Nanobody recognition of a DUF5318 domain-containing protein

A surface that mixes greasy and charged side chains poses a chemical problem: a binder must shield the former from water without burying the latter unpaired. The site considered here, on a DUF5318 domain-containing protein from Actinomycetota, has aromatic and aliphatic residues on its strands and charged residues in a neighbouring helix and loops. All structures and binding changes below are computed from predicted interfaces, not measured.

Target sequence: MKLGLNAAIIGTSAGVDYRLAREATLQAWRGGELSREQVCDAQRELQRNAEFCGSETSRPCPVCERVDLVEVTYVFGPWLPKHGRCVTTAKEMARLAERKSASQGYVVEVCNECGWNHLTRSRAIGG

Starting nanobody: QVQLVESGGGLVQAGGSLRLSCAASGRTSEVKAMGWFRQAPGKERESVAAIPLLIGVTHYADSVKGRFTISRDNSKNTVYLQMNSLKPEDTAVYYCAASDDYDINITSGFVYWGQGTQVTVSS

Predicted structure:
Amino acid sequence: MKLGLNAAIIGTSAGVDYRLAREATLQAWRGGELSREQVCDAQRELQRNAEFCGSETSRPCPVCERVDLVEVTYVFGPWLPKHGRCVTTAKEMARLAERKSASQGYVVEVCNECGWNHLTRSRAIGG
Amino acid sequence: QVQLVESGGGLVQAGGSLRLSCAASGRTSEVKAMGWFRQAPGKERESVAAIPLLIGVTHYADSVKGRFTISRDNSKNTVYLQMNSLKPEDTAVYYCAASDDYDINITSGFVYWGQGTQVTVSS
């Protein structure tokens, strides 16, 4: 499931890649422009969703280095919950992609130990 | 109730920079996104930039992309708007707004508003 969900997002369209923004944030933290509290600011709801709905990765947290990151996928759009749909399966993603209304999917990496979080990629879904 | 307090507005020459701040207080657990809107004299209020607080996706009006940057400090319940390469057409009252909805593509969800701060860009 973990790789399959991420592959489905990547494999269905060219998405937005947040690698440069992620590295800029980490450089700002390492350089002292951002505090640890500013980069480890995952809200409780995000960490809870990462715990219950997230896909494990093999990438260690870039801040605390104590645990591997978890990825969570959220889809926002018309006829979806205001807080977004936390999507856990490729089947659910495929169902959303069949809709006539366009939605936007976001994959977020989260550290459940220290609260680091950052977007990794996004793309339009459906439409 | 949520109170929003803006600061950082002022007069600046074209090409200059300003940084706006907006601190949220009160029932901040209800705040799911924050953003900046602006209204120039004789024009309708328009969205400038927004950021949902859960996942940090930034959104910008086309007219400000590449020049303005929205950021957040969740530990202070504060968002910032860094405005670079300012132009006279950026002159407006800038309003901080907060939404109870993580989907910032739905502008009607912005239900809390600050008093506004004037930004004036001289040529």
């Amino acid at each position: 499931m973990k790789l399959g969900l991420n592959a489905a997002i990547i494999g269905t369209s060219a998405g937005v890649d947040y690698r440069l923004a992620r590295e800029a944030t980490l450089q700002a933290w390492r350089g002292g422009e951002l505090s640890r509290e500013q980069v480890c600011d995952a809200q409780r709801e995000l960490q809870r969703n990462a715990e219950f709905c997230g896909s494990e990765t093999s990438r260690p947290c870039p801040v605390c280095e104590r645990v591997d990151l978890v990825e969570v996928t959220y889809v926002f759009g018309p006829w979806l919950p205001k807080h977004g749909r936390c999507v856990t399966t490729a089947k659910e993603m495929a169902r959303l992609a069949e809709r006539k209304s366009a939605s936007q999917g976001y994959v977020v990496e989260v550290c459940n130990e220290c609260g680091w979080n950052h977007l990794t990629r996004s793309r339009a879904i459906g439409g | 109730q949520v109170q929003l307090v803006e600061s950082g507005g002022g007069l600046v020459q074209a090409g200059g920079s300003l940084r706006l701040s907006c601190a949220a207080s009160g029932r901040t657990s209800e705040v799911k996104a924050m953003g900046w809107f602006r209204q120039a004299p004789g024009k309708e209020r328009e969205s400038v930039a927004a950021i949902p607080l859960l996942i940090g996706v930034t959104h910008y009006a086309d007219s400000v992309k590449g020049r303005f940057t929205i950021s957040r400090d969740n530990s202070k319940n504060t968002v910032y708007l860094q405005m670079n390469s300012l132009k006279p057409e950026d002159t407006a009252v800038y309003y901080c707004a907060a939404s109870d909805d993580y989907d910032i593509n739905i502008t009607s969800g912005f239900v809390y508003w600050g008093q506004g701060t004037q930004v004036t860009v001289s040529s």

Numbering runs sequentially along each chain, without an antibody scheme. Initially, the nanobody's CDR2 residues Leu54, Ile55 and Val57 cover a target patch that includes Tyr74, Phe76, Tyr106 and Leu119. CDR3 meets the target's Glu45, Phe76, Lys82 and His83, while framework Arg72 forms a salt bridge with its Asp41. Each round mutates the best nanobody so far, called the template.

Round 1. G56W/H59W leaves computed binding essentially unchanged. In CDR2, Trp56 only grazes the target's Leu119, as glycine did, and Trp59 loses histidine's marginal contact with Tyr106. The pose shifts, and the binder's Lys32 gains a salt bridge to Glu45 while its Arg72 loses a hydrogen bond to Asn117. Neither large ring finds much to cover, and the template stands.

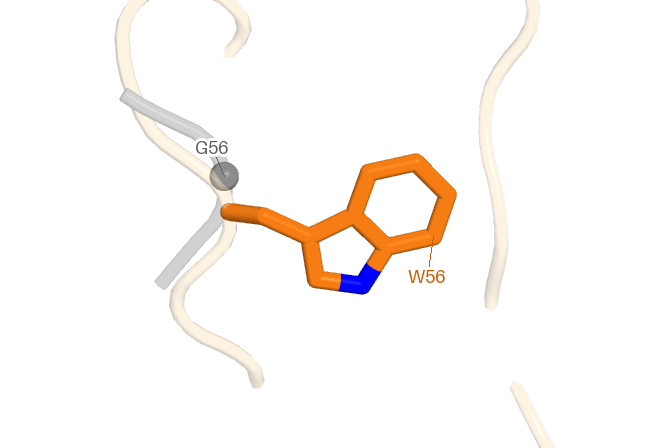
G56W, with no target residue near enough to draw; close-ups show old side chains in gray, new ones in orange and target residues in blue. Only one of the repeated predictions is pictured each time, with dashes for its possible hydrogen bonds; the discussion ignores those that don't recur across predictions.

Round 2. H59F/D103Q outperforms the template in silico and replaces it. In a shifted pose, Phe59 of CDR2 packs against the target's Leu5 and Ile10, nonpolar partners that plausibly suit phenylalanine better than histidine. In CDR3, Gln103 rests on Phe76 as aspartate did. The gain cannot be divided between the mutations, and comes despite the binder's Tyr102 losing its hydrogen bond to Glu45.

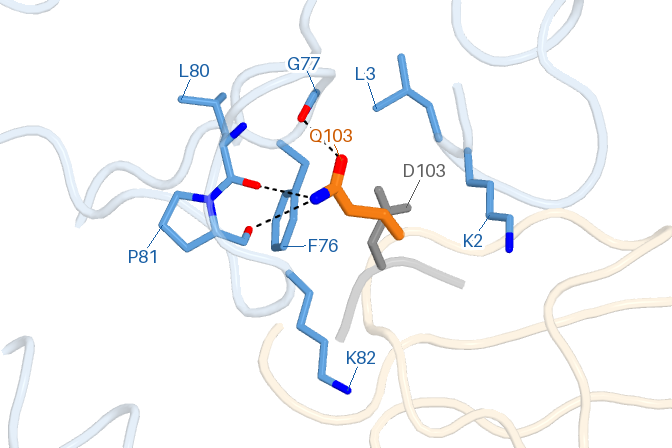
D103Q near the target's Phe76, Gly77, Leu80 and Pro81.

Round 3. With I106V/S108Y/G109R in CDR3, predicted binding is weaker, so the template is kept. The pose moves, and the shorter Val106 gives up isoleucine's packing on the target's Leu5. Tyr108 and Arg109 merely brush Ala8 and Leu5, apparently too little to compensate.

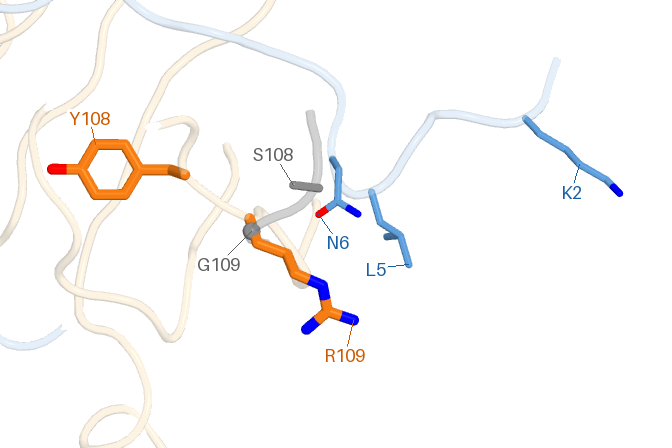
G109R and S108Y near the target's Lys2, Leu5 and Asn6.

Round 4. I55L/D100R/D101V sends computed binding sharply down and is discarded. No reliable pose emerges, so only the old contacts can guide interpretation. In the template, Ile55 sits among the target's Tyr74, Phe76, Tyr106 and Val108, where leucine's different branching may fit poorly. Asp100 has no stable contact, but Asp101 touches Lys82, and replacing both acids may make CDR3 too positive to approach that lysine.

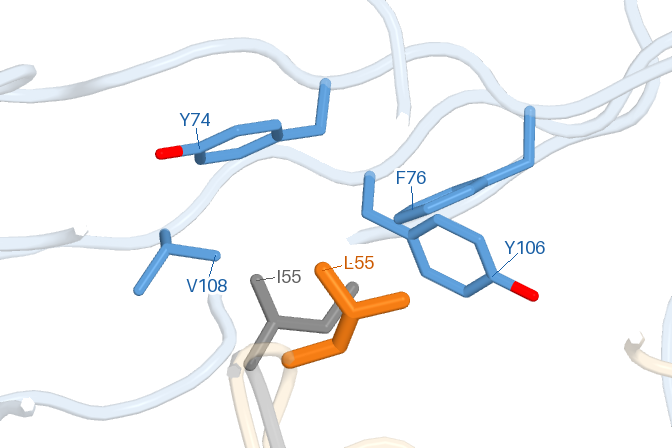
I55L, overlaid on the earlier pose, with the target's Tyr74, Phe76, Tyr106 and Val108.

Round 5. V57P/F59H/Q103D underperforms badly in silico and is dropped. The model cannot place it with confidence. Two mutations undo round 2, giving up the phenylalanine that packed on Leu5 and Ile10, so this is simply the starting nanobody with Pro57. Since the start does adopt a pose, proline is implicated: it may distort the backbone where valine met the target's Tyr106 and Leu119.

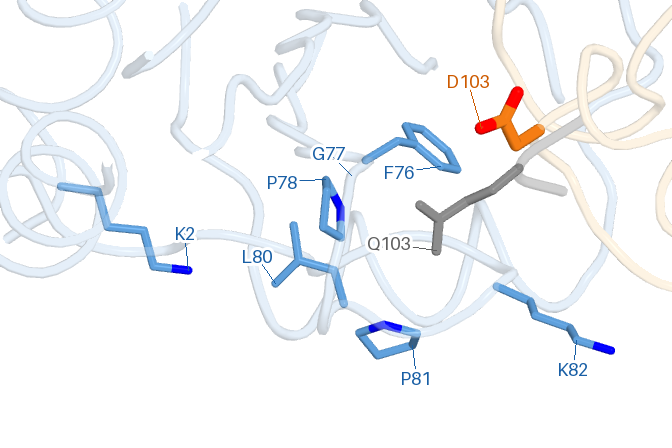
Q103D beside the target's Phe76, Gly77 and Pro78.

Round 6. For A50V/D101Q, predicted binding is far weaker, and the template remains. Ala50 of CDR2 had packed on the target's Leu5, and Asp101 on Lys82. Valine could crowd the first contact and glutamine could disturb the second, but without a dependable pose neither explanation can be checked.

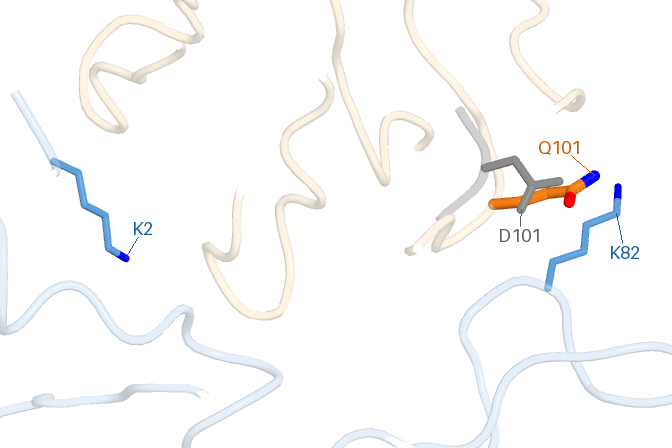
D101Q with the target's Lys2 and Lys82.

Round 7. Computed binding goes down steeply with L53N/F59T/Q103Y, which is set aside. Its placement on the target is uncertain. Leu53 had only skimmed the target's Gln43, so likelier costs are losing the Phe59 ring against Leu5 and Ile10, or forcing a bulky tyrosine into Gln103's place beside Phe76.

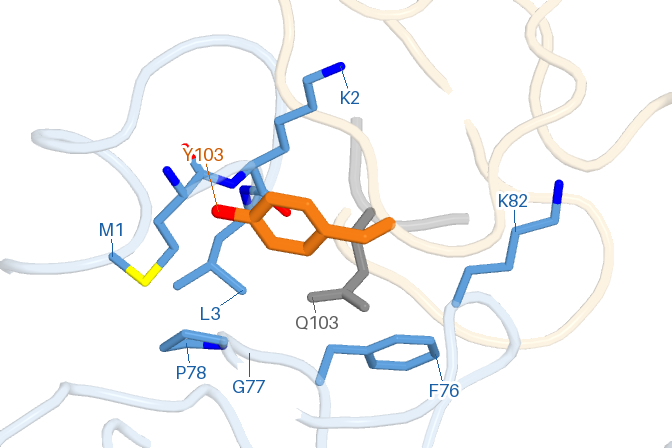
Q103Y, overlaid on the earlier pose, near the target's Phe76, Gly77 and Pro78.

Round 8. G56L/D101Y/I104Q underperforms the template by a wide margin in silico and is not retained. Its pose is also unresolved. Gly56 had scarcely reached the target's Leu119 and Ile104 had no lasting contact, which draws suspicion to the large ring replacing Asp101 against Lys82. Effects on the binder's own loop shapes remain possible.

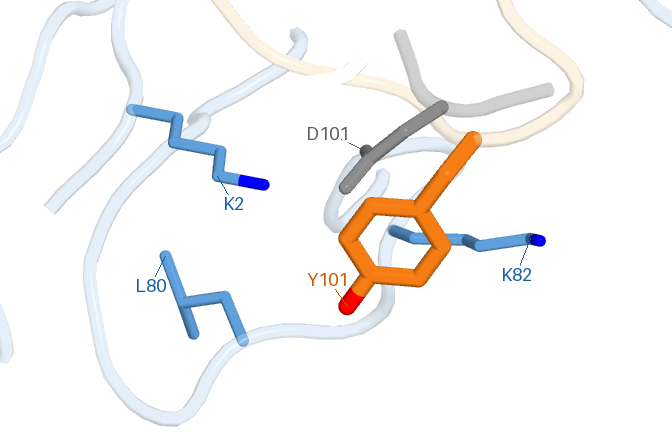
D101Y, overlaid on the earlier pose, with the target's Lys2, Leu80 and Lys82.

Round 9. P52N/Y102L makes predicted binding much stronger and becomes the template. Tyr102 had been packing only on the target's His83, whereas Leu102 reaches both Phe76 and His83 and forms a backbone-to-backbone hydrogen bond with Lys82. Asn52 lightly touches Phe76, where proline had no regular contact. A better-seated CDR3 and a less constrained CDR2 could each contribute.

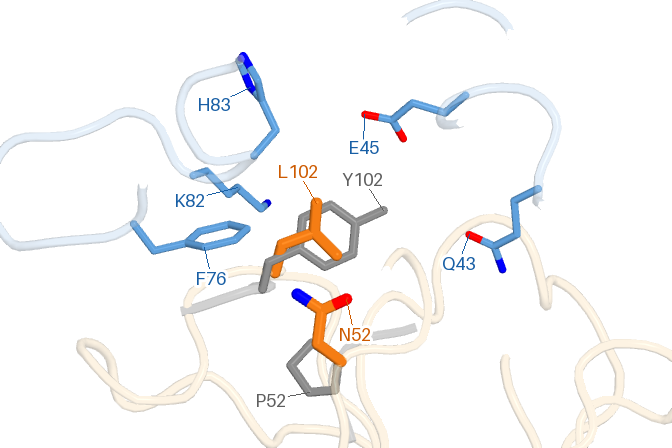
Y102L and P52N with the target's Glu45, Phe76, Lys82 and His83.

Round 10. Computed binding goes up with D101N/L102Y/Q103D, and all three mutations are carried forward. The restored Tyr102 keeps leucine's contacts, adding packing and a hydrogen bond to the target's Glu45, a partner suited to its hydroxyl. Asn101 stays against Lys82. Asp103 retains Phe76 and a hydrogen bond to the Gly77 backbone, though not glutamine's bonds to Leu80 and Pro81. As the pose shifts, the binder's Lys32, Ile55 and Asp100 gain packing on His83, Leu119 and Lys82 respectively, while its framework loses contacts with Gln38 and Asp41. Tyrosine's value evidently depends on how the loop is seated.

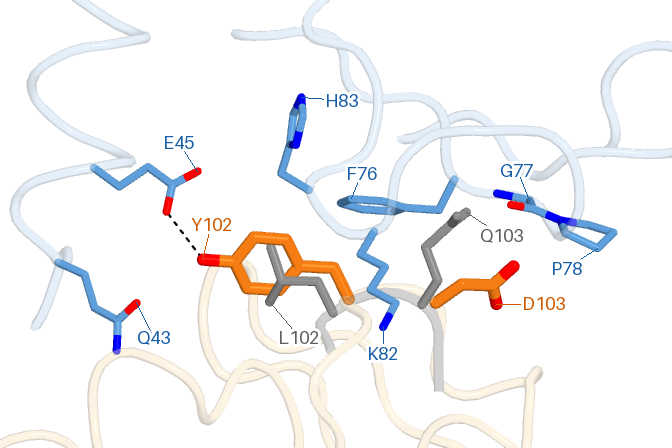
Q103D and L102Y with the target's Glu45, Phe76, Gly77, Lys82 and His83.

Round 11. Predicted binding is much weaker for L54N/I106L, which is rejected. No trustworthy pose is found. Leu54 had packed on the target's Glu45, Leu46 and Tyr74, and polar asparagine is probably a poor cover for that largely nonpolar surface. Reshaping the binder's Ile106, which lay against Pro78, may add to the loss.

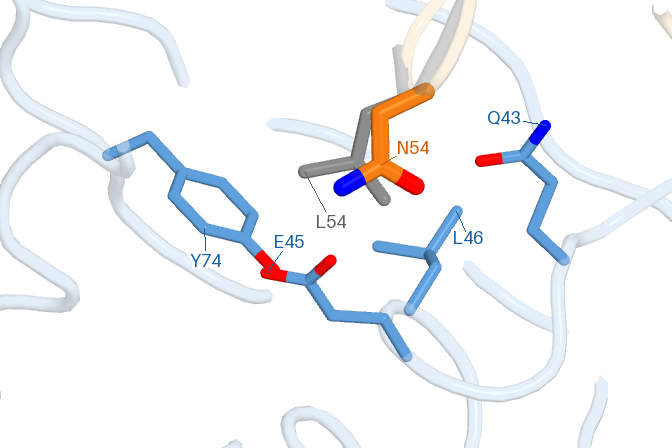
L54N, overlaid on the earlier pose, with the target's Glu45, Leu46 and Tyr74.

Round 12. N101Q/Y102N markedly underperforms in silico, leaving the template in place. Gln101 still touches the target's Lys82, and Asn102 still meets Phe76 and His83. However, the short amide loses Glu45 and trades the backbone bond with Lys82 for one to the His83 backbone. The binder's Lys32, Ile55 and Asp103 each shed a contact, although Asn74 regains Asp41. This suggests that a large side chain at 102 helps seat the surrounding interface.

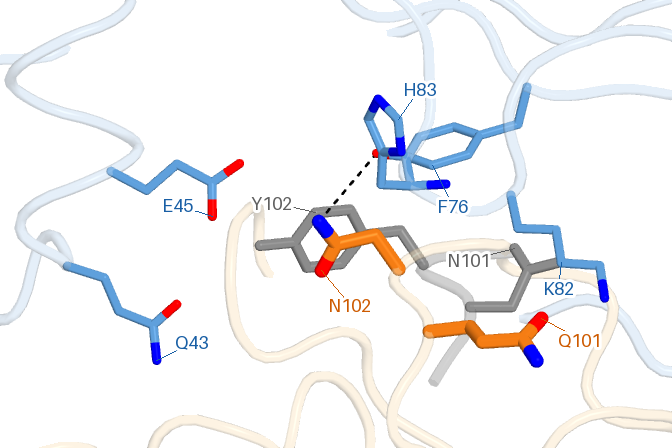
Y102N and N101Q with the target's Glu45, Phe76, Lys82 and His83.

Round 13. V57A/T107P/G109S outperforms the template in silico and succeeds it. Ala57 keeps the target's Tyr106 but releases Leu119, and the binder's Leu53 gains a backbone hydrogen bond to Gln43. Positions 107 and 109 make no persistent contact before or after. A smaller residue may let CDR2 settle, or proline may stiffen CDR3, but the contacts do not decide the matter.

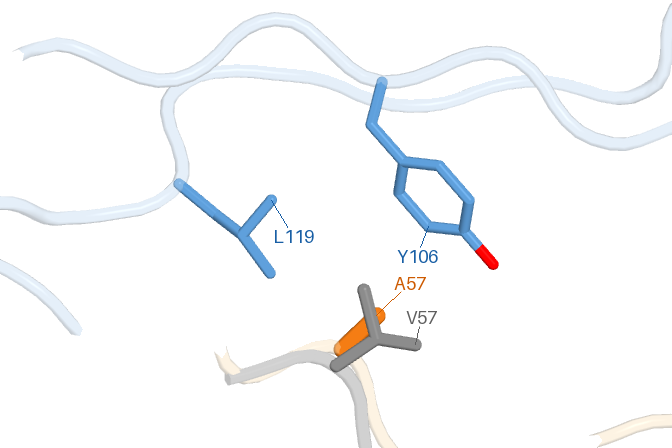
V57A beside the target's Tyr106 and Leu119.

Round 14. Computed binding goes down with A57V/N101S/D103N, and the template is unchanged. Val57 recovers the target's Leu119, and Ser101 remains against Lys82. Asn103 preserves the contacts with Gly77 but no longer packs on Phe76. That loss, or the removal of a negative charge near Lys82, may outweigh any benefit from valine.

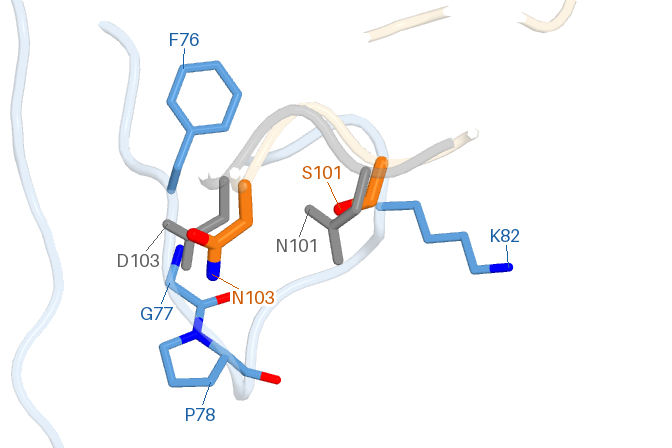
D103N and N101S with the target's Phe76, Gly77, Pro78 and Lys82.

Round 15. L54V/I55N gives far weaker predicted binding and is abandoned. No convincing complex is obtained. Valine shortens the side chain that reached the target's Glu45, Leu46 and Tyr74, while asparagine puts an amide where Ile55 met Tyr74, Phe76, Tyr106, Val108 and Leu119. Together they probably dismantle the hydrophobic centre of the interface.

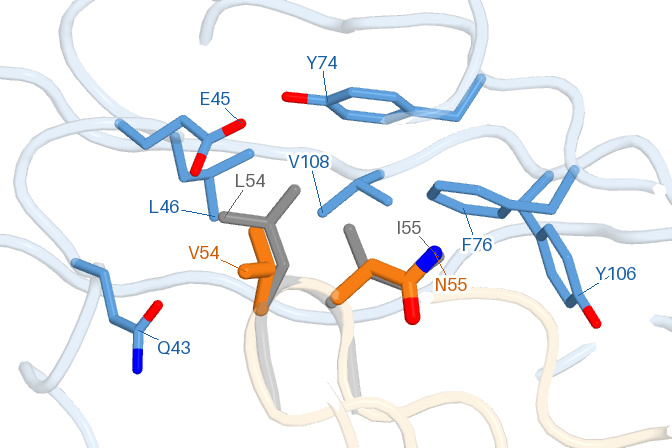
I55N and L54V, overlaid on the earlier pose, with the target's Leu46, Tyr74, Phe76 and Tyr106.

Round 16. N52P/D103M/N105Y underperforms heavily in silico and is not adopted. The nanobody docks differently. Met103 leaves the target's Gly77 for the five residues Ile55 had covered, and Tyr105, replacing an asparagine that grazed Gln104, packs on Glu45, Tyr74 and His83. Pro52 loses the light contact with Phe76. The new nonpolar groups seem to draw CDR3 onto the CDR2 patch, in a less favorable arrangement.

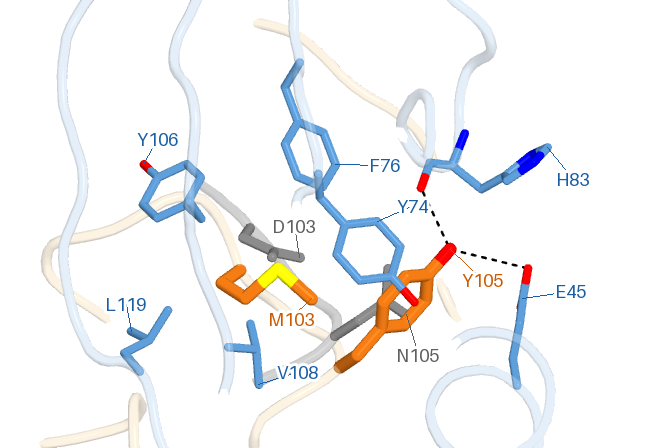
D103M and N105Y, with the old binder overlaid on the new pose, near the target's Glu45, Tyr74, Phe76 and Tyr106.

Round 17. With N52D/A57L, computed binding goes down substantially, so the template is retained. Leu57 adds the target's Leu119 to Tyr106, but Asp52 no longer touches Phe76. The pose shifts, and the binder loses the Leu53 hydrogen bond to Gln43, Asp100's packing on Lys82 and Asp103's on Phe76. Extra bulk at 57 or a charge beside the aromatic patch could be responsible.

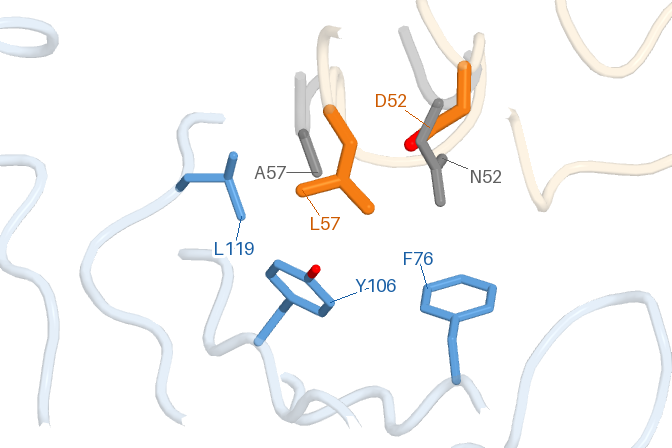
A57L and N52D with the target's Phe76, Tyr106 and Leu119.

The best design overall is that of round 13, which differs from the start by P52N/V57A/H59F/D101N/T107P/G109S. Its interface is modelled with confidence, and its predicted binding is far stronger than the starting nanobody's.

Final nanobody: QVQLVESGGGLVQAGGSLRLSCAASGRTSEVKAMGWFRQAPGKERESVAAINLLIGATFYADSVKGRFTISRDNSKNTVYLQMNSLKPEDTAVYYCAASDNYDINIPSSFVYWGQGTQVTVSS

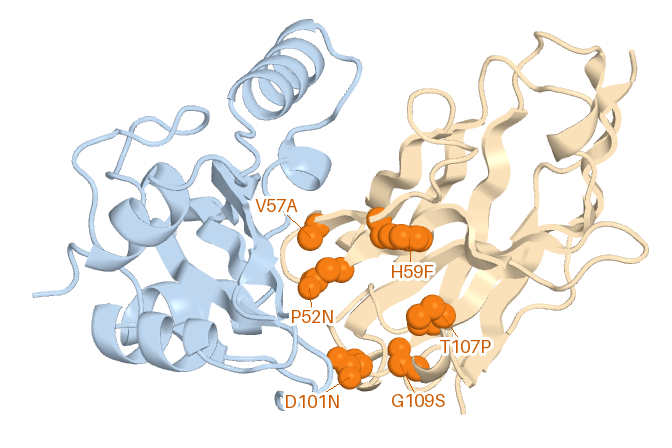
The final complex, with the target in pale blue, the binder in pale orange and side chains that differ from the start as orange spheres.

The predictions favor a hydrophobic CDR2 centre bordered by polar contacts. Leu54 covers the target's Leu46 and Tyr74, while Ile55 spans Tyr74, Phe76, Tyr106, Val108 and Leu119. Beside them, a small residue at 57 and neutral asparagine at 52 are preferred. In CDR3, position 102 needs a large side chain against Phe76 and His83, with tyrosine also able to bond to Glu45. Asp100 and Asn101 meet the target's Lys82, and Asp103 bonds to its Gly77 backbone. Framework Arg72 and Asn74 secure the edge at Asp41.

Because mutations were made in groups, most individual preferences remain inferences. The computed outcomes nevertheless argue against polar or reshaped side chains at 54 and 55, proline or added bulk at 57, longer or nonpolar residues at 101, and large hydrophobic groups at 103.